The target is a DUF952-domain-containing protein from the fungal order Auriculariales. The site in question combines greasy helical surfaces with a few strand residues and loops near both ends of the chain, and an 82-residue minibinder is set against it. All the structures and binding effects here are inferred by computation, and none has been observed in an experiment.

The target sequence: MADTAAQSPRFVYKLLSSAPPEPLQSSKPLVTALDEQDGFMHLSTALQVPKTLARFYSKDEFIWIVKIPFTGAFLEASKWDASSTGELFPHLYGDVAVDQEKDGWSIRKVKRAADEDWFKALDGASWLEF

The starting design: MERARRALRSLSDAEARRAQRRAIRRLRRLARRKGVPEPALGSDFERFSPRRFLRFLIAAAIFFGLRDRLSEEEVLEILRER

Structure prediction before any mutation:
């Protein structure tokens, strides 16, 4: 659908405090305790990544970021839900099979200096695409 | 948005900073007209470097929070100081 594709980001991102197993064969290993509690997987757009890290990973010097093409079964299982402020975040409902290489998923360990602003740490990250 | 990307590349650092401030003001005005509360926009726009922010604007990442898009002409107005 042209209008939906024009309004959707090309990628969404999962933020993890520990390395997921590779190669990924499904979305299941990406599920955090918070995701289990809420009943869906929390995801971020490129614009949302630095502020989510600043708010919820403020003590972490490194993080793993999973870059996920927002297409196919993953997109079809996803919804845009409003947070308490009304901002829309992408959420994955259920599990999705993954062929990490073939589907174009990538995982990157990102480090920052201990007190570096996450916005600054990611400023040069060309891979962080909308 | 090819013209907008070219215009961004031609800005000095100071011009980009001013363009970022203009864009944020225009996005806030648009949100008010559409009835979108400012917290729903994700209000950390000024924490991005100017060029990072403007690249997101061109890619429509910022506009996605408003559930609408700026035209290329509107983006060019922001980048060129009118």
């Amino acid at each position: 659908m042209a209008d939906t594709a024009a309004q959707s980001p090309r990628f969404v991102y999962k933020l993890l405090s520990s390395a997921p197993p590779e190669p990924l064969q499904s979305s299941k290993p990406l599920v955090t305790a918070l995701d289990e509690q809420d009943g869906f997987m929390h995801l971020s757009t490129a614009l949302q990544v630095p502020k989510t890290l600043a708010r919820f990973y403020s003590k972490d010097e490194f993080i793993w970021i999973v870059k996920i093409p927002f297409t196919g079964a993953f997109l079809e299982a996803s919804k845009w839900d409003a947070s308490s402020t009304g901002e829309l975040f992408p959420h994955l409902y259920g599990d999705v099979a993954v062929d990490q290489e073939k589907d174009g998923w990538s995982i990157r360990k990102v480090k920052r200096a201990a007190d570096e602003d996450w916005f600054k740490a990611l400023d040069g990250a060309s891979w962080l695409e909308f | 948005m090819e013209r907008a990307r070219r215009a961004l590349r031609s800005l000095s650092d100071a011009e980009a900073r001013r363009a970022q401030r203009r864009a944020i003001r225009r996005l806030r005005r648009l949100a008010r007209r559409k009835g979108v509360p400012e917290p729903a926009l994700g209000s950390d726009f000024e924490r991005f470097s100017p060029r990072r922010f403007l690249r997101f604007l061109i890619a429509a990442a910022i506009f996605f929070g408003l559930r609408d898009r700026l035209s290329e002409e509107e983006v060019l107005e922001i980048l060129r100081e009118r």

In the starting model, the binder's Phe48 lies against the target's Leu47, Pro50 and Phe119, while binder Arg47 forms a salt bridge with target Asp117. Binder Phe64 reaches target Gln7 and Trp80. Each trial mutates the working design, meaning the best so far, and is compared with it. Mutations are always in the binder.

Does changing Phe48 to Tyr loosen the binder's hold? Yes, the predicted hold is weaker. This loop residue keeps its packing against the target's Leu47, Pro50 and Phe119, and the tyrosine adds a hydrogen bond to the Leu47 backbone. The contacts don't explain the decline, but they do show that an extra hydrogen bond is no guarantee of progress. Phe48 stays.

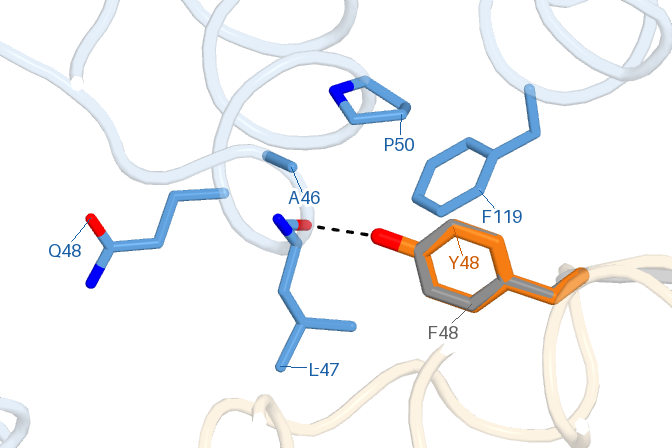
Phe48 to Tyr beside target Leu47, Pro50 and Phe119, with the old side chain gray, the new one orange and the target's residues blue. Here and below, any dashes link polar atoms that lie close in one sampled model; the description keeps to bonds found in a majority of the models.

Up, down or flat: what does Pro39 to Ala do to binding? Flat, by the prediction. The loop proline rests on target Thr85, whereas alanine rests on Gly86, which the binder's Ala40 stops touching. Binder Ser43 also gains a hydrogen bond to target Lys51. This looks like an even trade, and the working design is unchanged.

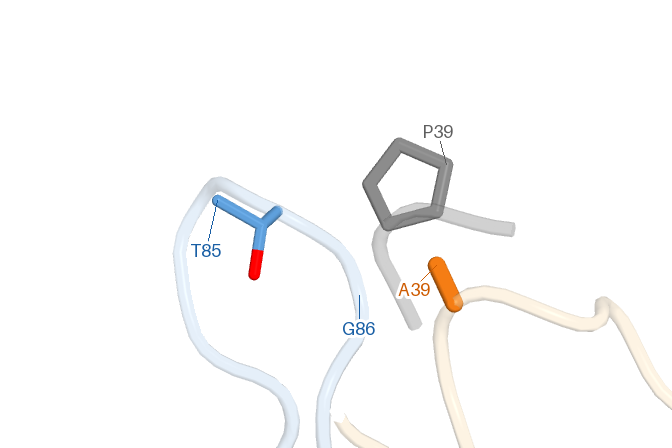
Pro39 to Ala near target Thr85 and Gly86.

Suppose someone says Gly42 to Gln would impair recognition of the target. True? True, recognition is predicted to suffer. The glycine only grazes target Lys51 and Glu87, and glutamine finds no lasting partner. Glycine permits backbone angles that other residues resist, so this loop may need that freedom. It stays.

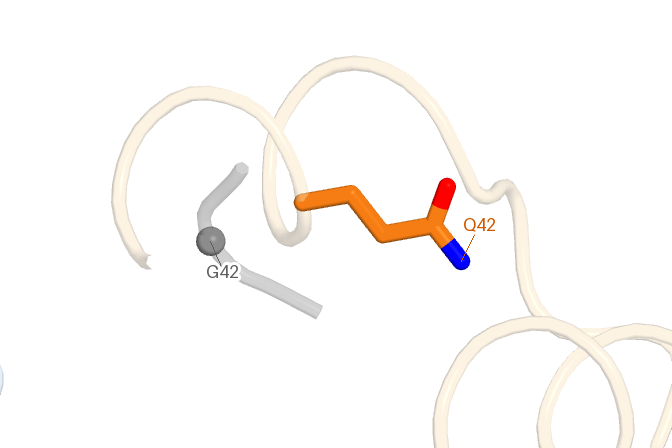
Gly42 to Gln, with the old binder laid onto the new pose and no target residue close enough to draw.

If Arg47 to Val and Phe64 to Tyr were the only differences, would binding remain the same? No, it is predicted to fall sharply, and the model can no longer place the binder reliably. Valine cannot reproduce the arginine's salt bridge to target Asp117, and tyrosine brings a polar hydroxyl to a ring that lay against target Gln7 and Trp80. Either loop mutation could be responsible, and both are dropped.

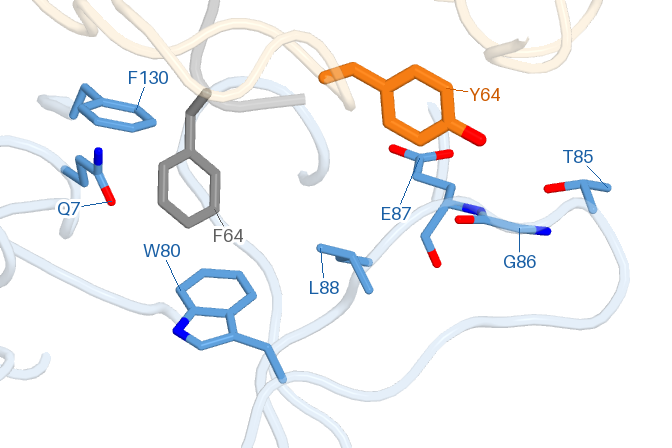
Phe64 to Tyr, laid onto the earlier design's pose, near target Gln7, Trp80, Leu88 and Phe130.

Is binding diminished with Phe56 to Leu and Ala60 to Gly? No, the model has it enhanced. In the binder's third helix, Phe56 packed against target Ala46 and Leu47, while leucine sits between Leu47 and Phe130. In the following loop, glycine gives up alanine's faint touch on Phe130. Further along, binder Leu66 now meets target Leu88, and binder Arg69 meets target Gln7. A trimmer segment may settle more comfortably, though neither mutation can take the credit alone. Both enter the working design.

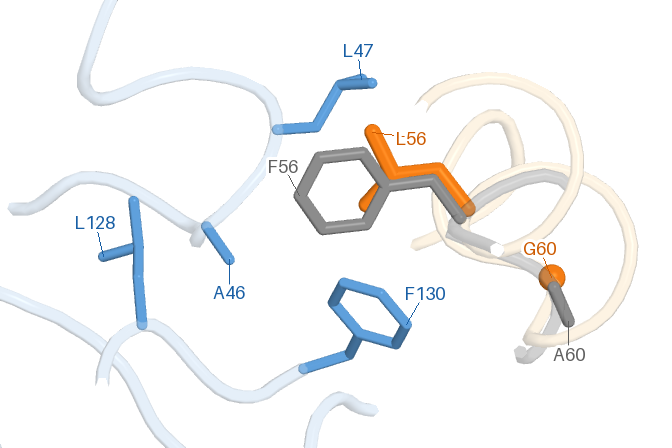
Phe56 to Leu and Ala60 to Gly near target Ala46, Leu47, Leu128 and Phe130.

Should we worry about Ser43 to Ala together with Ala61 to Arg? Yes, predicted binding gets much worse, with no dependable placement on the target. Alanine lacks the hydroxyl with which Ser43 hydrogen-bonded to target Arg55. At the other loop position, a long charged chain replaces a methyl group that just reached target Leu47. This trial cannot separate the two effects, and neither mutation is kept.

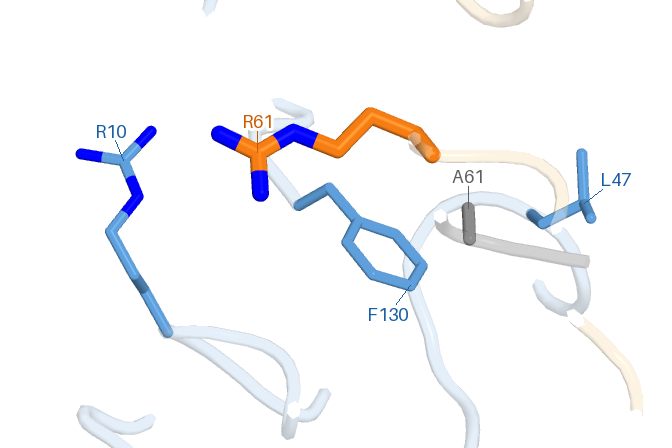
Ala61 to Arg near target Arg10, Leu47 and Phe130.

Does Phe63 to Ile reduce how well the binder holds on? No, the computed hold is about the same. This loop phenylalanine merely brushes target Gln7, and isoleucine makes no consistent contact. Binder Ala40 gains a backbone hydrogen bond with target Thr85, while binder Ala59 and Leu66 lose their packing on target Phe130 and Leu88. The ring seems to matter little, but with nothing gained overall, Phe63 remains.

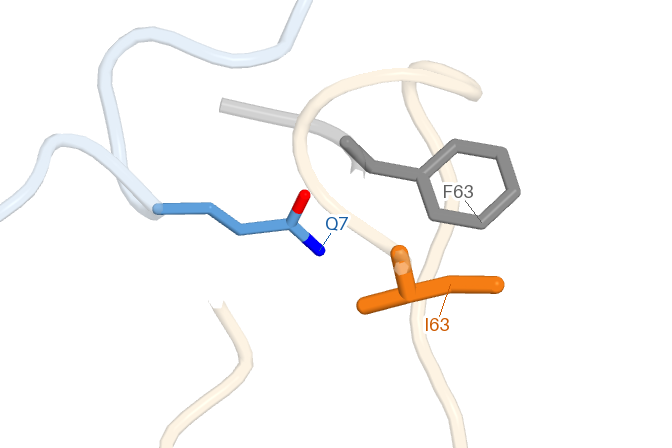
Phe63 to Ile near target Gln7.

Which way does binding go with Ala61 to Arg by itself: up, down or flat? Far down in the prediction, again without a convincing bound arrangement. So arginine is enough to cause such a loss, and the effect of Ser43 to Ala remains unknown. The alanine lies by the target's greasy Leu47 and Phe130, with Arg10 nearby, so both bulk and positive charge may be unwelcome. Ala61 stays.

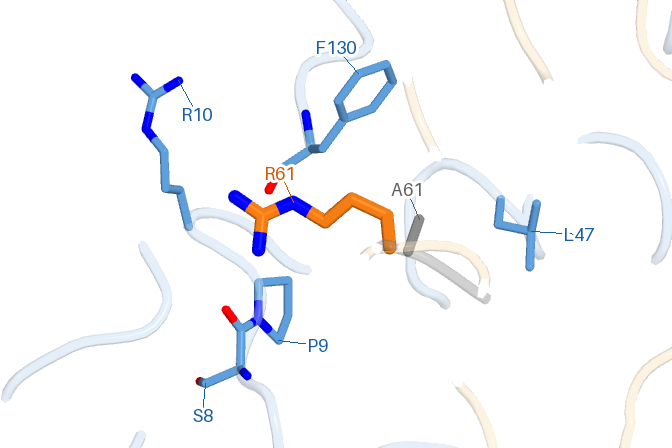
Ala61 to Arg, laid onto the earlier design's pose, near target Pro9, Arg10, Leu47 and Phe130.

True or false: Ala59 to Pro with Gly65 to Asp would impair recognition? True, modelled recognition is badly impaired. Proline, which tends to disturb helices, weakens the third helix's packing on target Phe130. Loop residue Gly65 shared a backbone hydrogen bond with target Gln7, whereas aspartate ends up near the equally negative target Glu87. Binder Leu66 also leaves target Leu88. Both mutations are plausible culprits, and both are discarded.

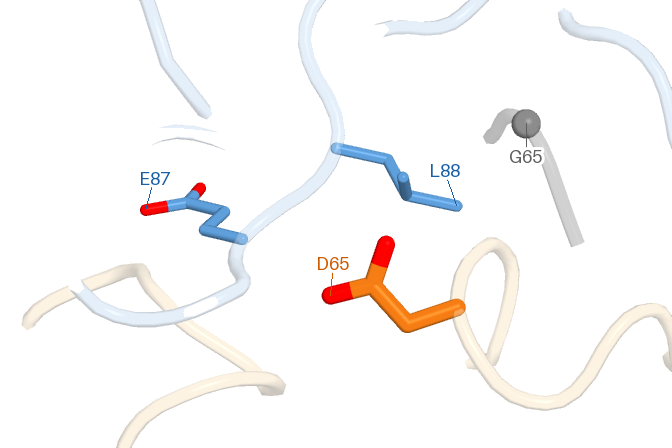
Gly65 to Asp near target Glu87 and Leu88, with the old binder laid onto the new pose.

With only Phe64 to Ile and Gly65 to Glu, would binding hold steady? No, it is expected to decrease. The phenylalanine spreads across target Gln7, Ser8, Pro9, Thr45, Trp80 and Phe130, but isoleucine reaches only Trp80 and Leu88. Glutamate trades the glycine's bond to Gln7 for packing on target Glu87 and Leu88 and a hydrogen bond to the Leu88 backbone. The new contacts apparently don't repay the loop's lost grip on the start of the target chain. The pair is set aside.

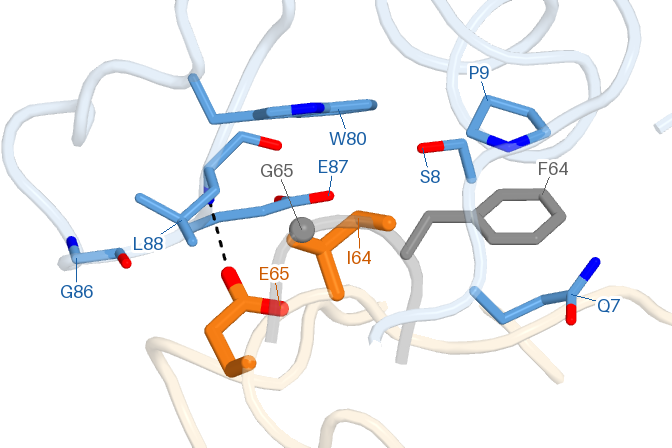
Phe64 to Ile and Gly65 to Glu among target Gln7, Ser8, Pro9, Trp80, Glu87 and Leu88.

Is binding diminished in the Arg47 to Tyr variant? Yes, greatly in the prediction, and the binder's position becomes uncertain. Arginine both pairs with target Asp117 and packs against Phe119. Tyrosine could offer packing but has no positive charge. Together with the earlier variant carrying valine here, this suggests the salt bridge is important. Arg47 is retained.

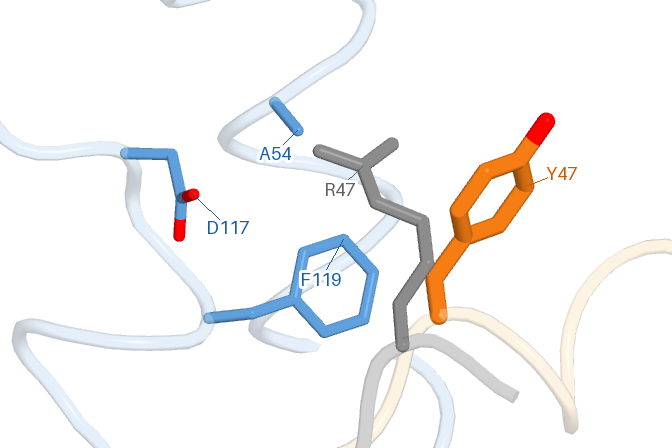
Arg47 to Tyr near target Ala54, Asp117 and Phe119.

Is Ala59 to Lys cause for concern? Yes, binding is predicted to worsen a great deal. Lysine still packs on target Phe130, but it brings its positive charge close to target Arg10. The binder shifts, and its Leu66 loses target Leu88. Repulsion and extra length are likely reasons, and the mutation is not kept.

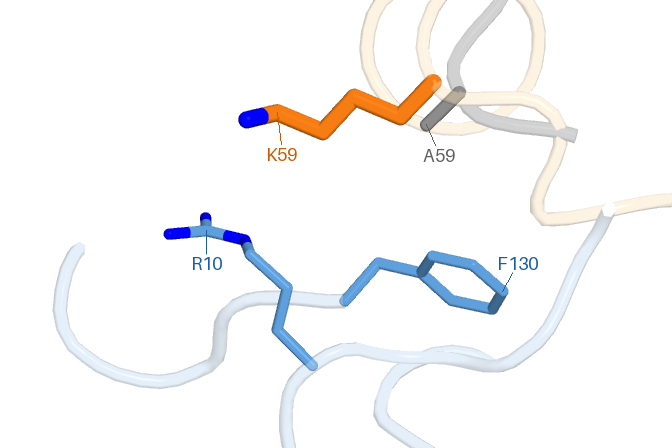
Ala59 to Lys beside target Arg10 and Phe130.

Does Phe48 to Gly weaken the hold? Yes, the predicted hold is far weaker, and no trustworthy complex emerges. Glycine removes the whole ring that covered target Leu47, Pro50 and Phe119. Burying that greasy patch is probably one of the main things holding the proteins together, so the phenylalanine stays.

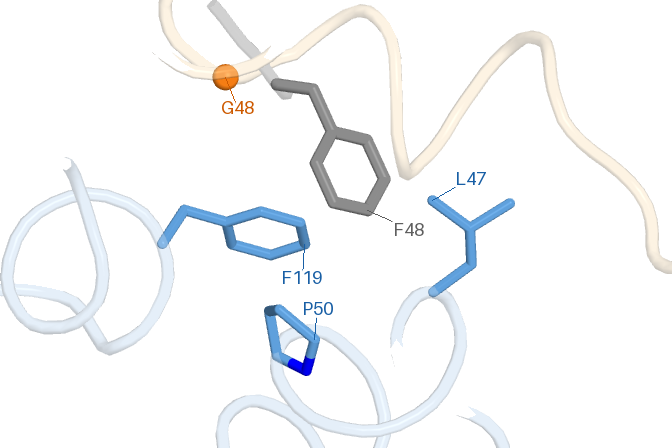
Phe48 to Gly near target Leu47, Pro50 and Phe119.

Up, down or flat for Ile62 to Ser? Steeply down, as computed. Either residue makes only glancing contact with target Leu47, so the direct contacts explain little. With serine, however, the binder moves: its Phe63 comes onto target Leu47 and its Leu66 leaves target Leu88. The greasy isoleucine may help hold this loop in shape, and it is kept.

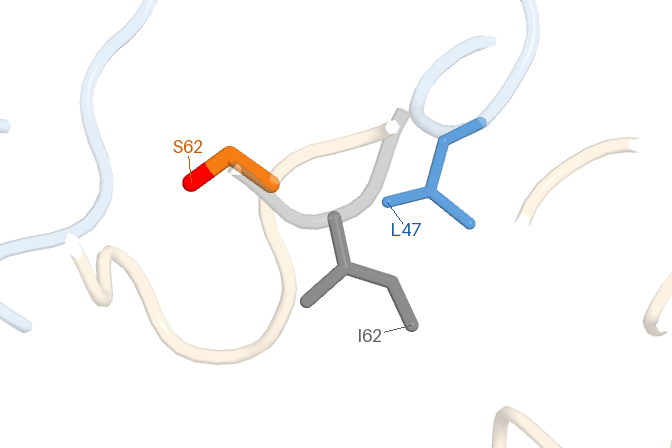
Ile62 to Ser near target Leu47.

Here is a claim: Phe48 to Asp would impair recognition. True? True, predicted recognition is severely impaired, and the model cannot settle on a bound position. Aspartate offers a short, charged side chain to the target's Leu47, Pro50 and Phe119. Stripping water from a charge is costly, and these residues have nothing to give it in return, which probably adds to the loss of the ring. Phe48 remains.

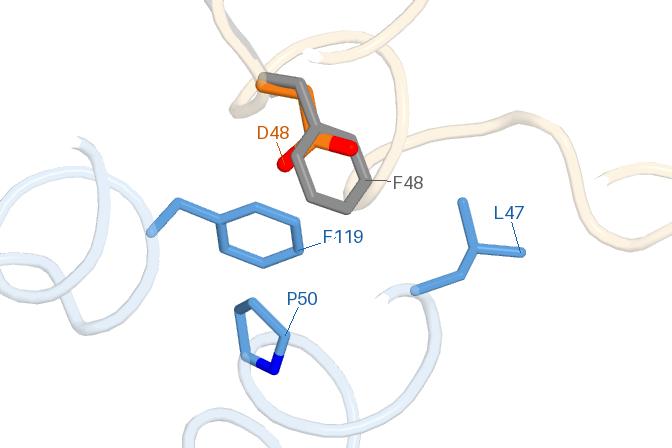
Phe48 to Asp, laid onto the earlier design's pose, near target Leu47, Pro50 and Phe119.

If Leu56 to Val were the only change, would binding be the same? No, it is predicted to drop a long way. Valine still touches target Leu47 and Phe130, but binder Ala59, Leu66 and Arg69 lose their respective contacts with target Phe130, Leu88 and Gln7. Valine is shorter and, being branched next to the backbone, less suited to helices, so it may misalign the segment that follows. Leu56 stays.

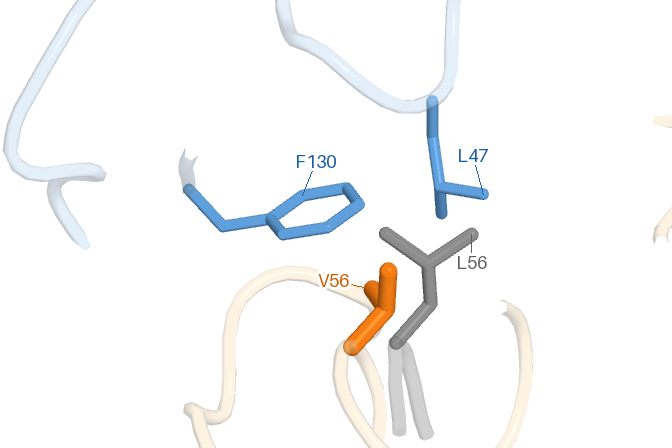
Leu56 to Val beside target Leu47 and Phe130.

Does Arg52 to Lys diminish binding? Yes, modelled binding is diminished. From the third helix, arginine hydrogen-bonds to the backbone of target Leu128, while lysine bonds to that of Ala125. Binder Ala40 gains its backbone bond with target Thr85, and binder Leu66 loses target Leu88. Since the charge is unchanged, arginine's reach and broad hydrogen-bonding tip seem to be what count. It is retained.

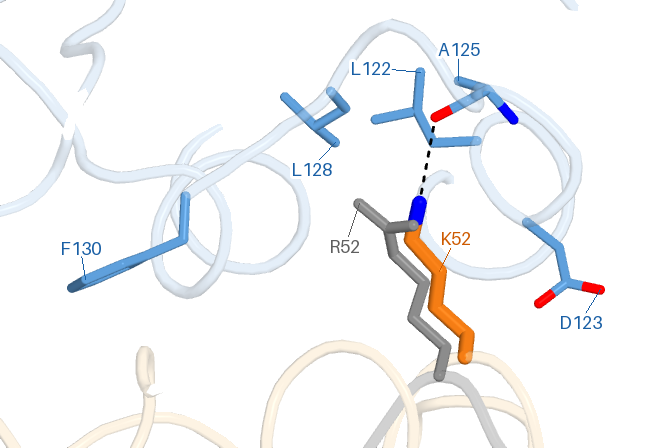
Arg52 to Lys near target Asp123, Ala125, Leu128 and Phe130.

Should we fear that Ala59 to Ser will wreck binding? No, it is predicted to enhance it. Serine touches target Phe130 more lightly than alanine did, and binder Leu56 and Leu66 lose their packing on target Leu47 and Leu88. Meanwhile, the backbones of binder Pro39 and Ala40 gain hydrogen bonds to target Thr85. Serine is small and uncharged, so it may allow a small adjustment without lysine's repulsion, though the local contacts don't explain the gain. Ser59 joins the working design.

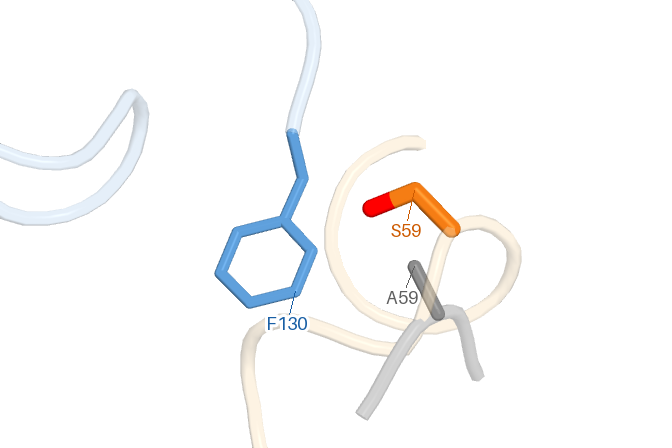
Ala59 to Ser beside target Phe130.

On this updated design, does Phe48 to Tyr reduce the hold? No, the predicted hold is essentially unchanged. Tyrosine again packs on target Leu47, Pro50 and Phe119 and hydrogen-bonds to the Leu47 backbone, while binder Phe64 loses touch with target Ser8. The cost of this mutation evidently depends on the rest of the binder, but it helps in neither setting. Phe48 stays.

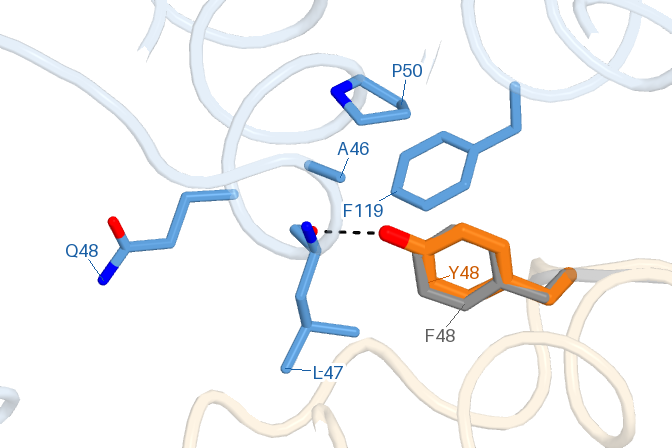
Phe48 to Tyr near target Ala46, Leu47, Gln48, Pro50 and Phe119.

The best design overall carries Phe56 to Leu, Ala59 to Ser and Ala60 to Gly. It is predicted to bind far better than the start, and its interface is modelled with confidence.

The final sequence: MERARRALRSLSDAEARRAQRRAIRRLRRLARRKGVPEPALGSDFERFSPRRFLRLLISGAIFFGLRDRLSEEEVLEILRER

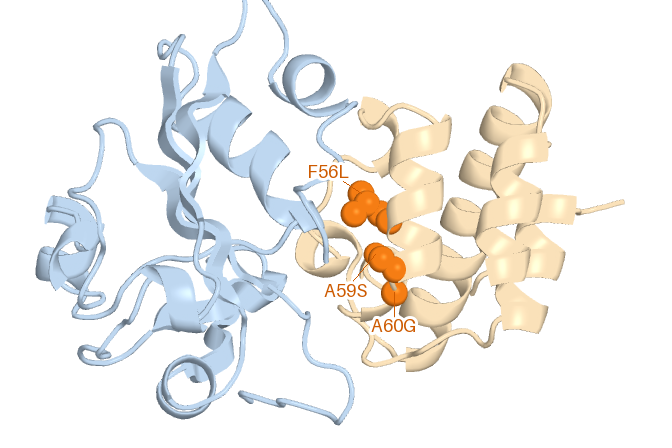
The whole final complex, with the target pale blue, the binder pale orange and the side chains that differ from the start as orange spheres.

For this target, the predictions favor an aromatic ring at binder position 48 to cover target Leu47, Pro50 and Phe119, with phenylalanine the safest choice. They favor arginine at 47, to pair with target Asp117, and at 52, to reach the backbone of target Ala125 and Leu128. Binder Phe64 supplies another broad contact, from target Gln7 through Pro9 to Trp80 and Phe130, although it is never mutated alone. Hydrogen bonds from the binder's Pro39 and Ala40 backbone to target Thr85, and from binder Ser49 to target Asp123, round out the interface.

Around target Leu47 and Phe130, the predictions favor a close, uncharged fit: leucine at binder position 56 together with glycine at 60, serine at 59, alanine at 61 and isoleucine at 62. They also favor leaving the glycines at 42 and 65, though the evidence for 65 comes only from paired mutations. What they discourage is losing the ring at 48 or the charge at 47, shortening 56 to valine, swapping 62 for serine, and placing long positive side chains at 59 or 61, near the target's Arg10.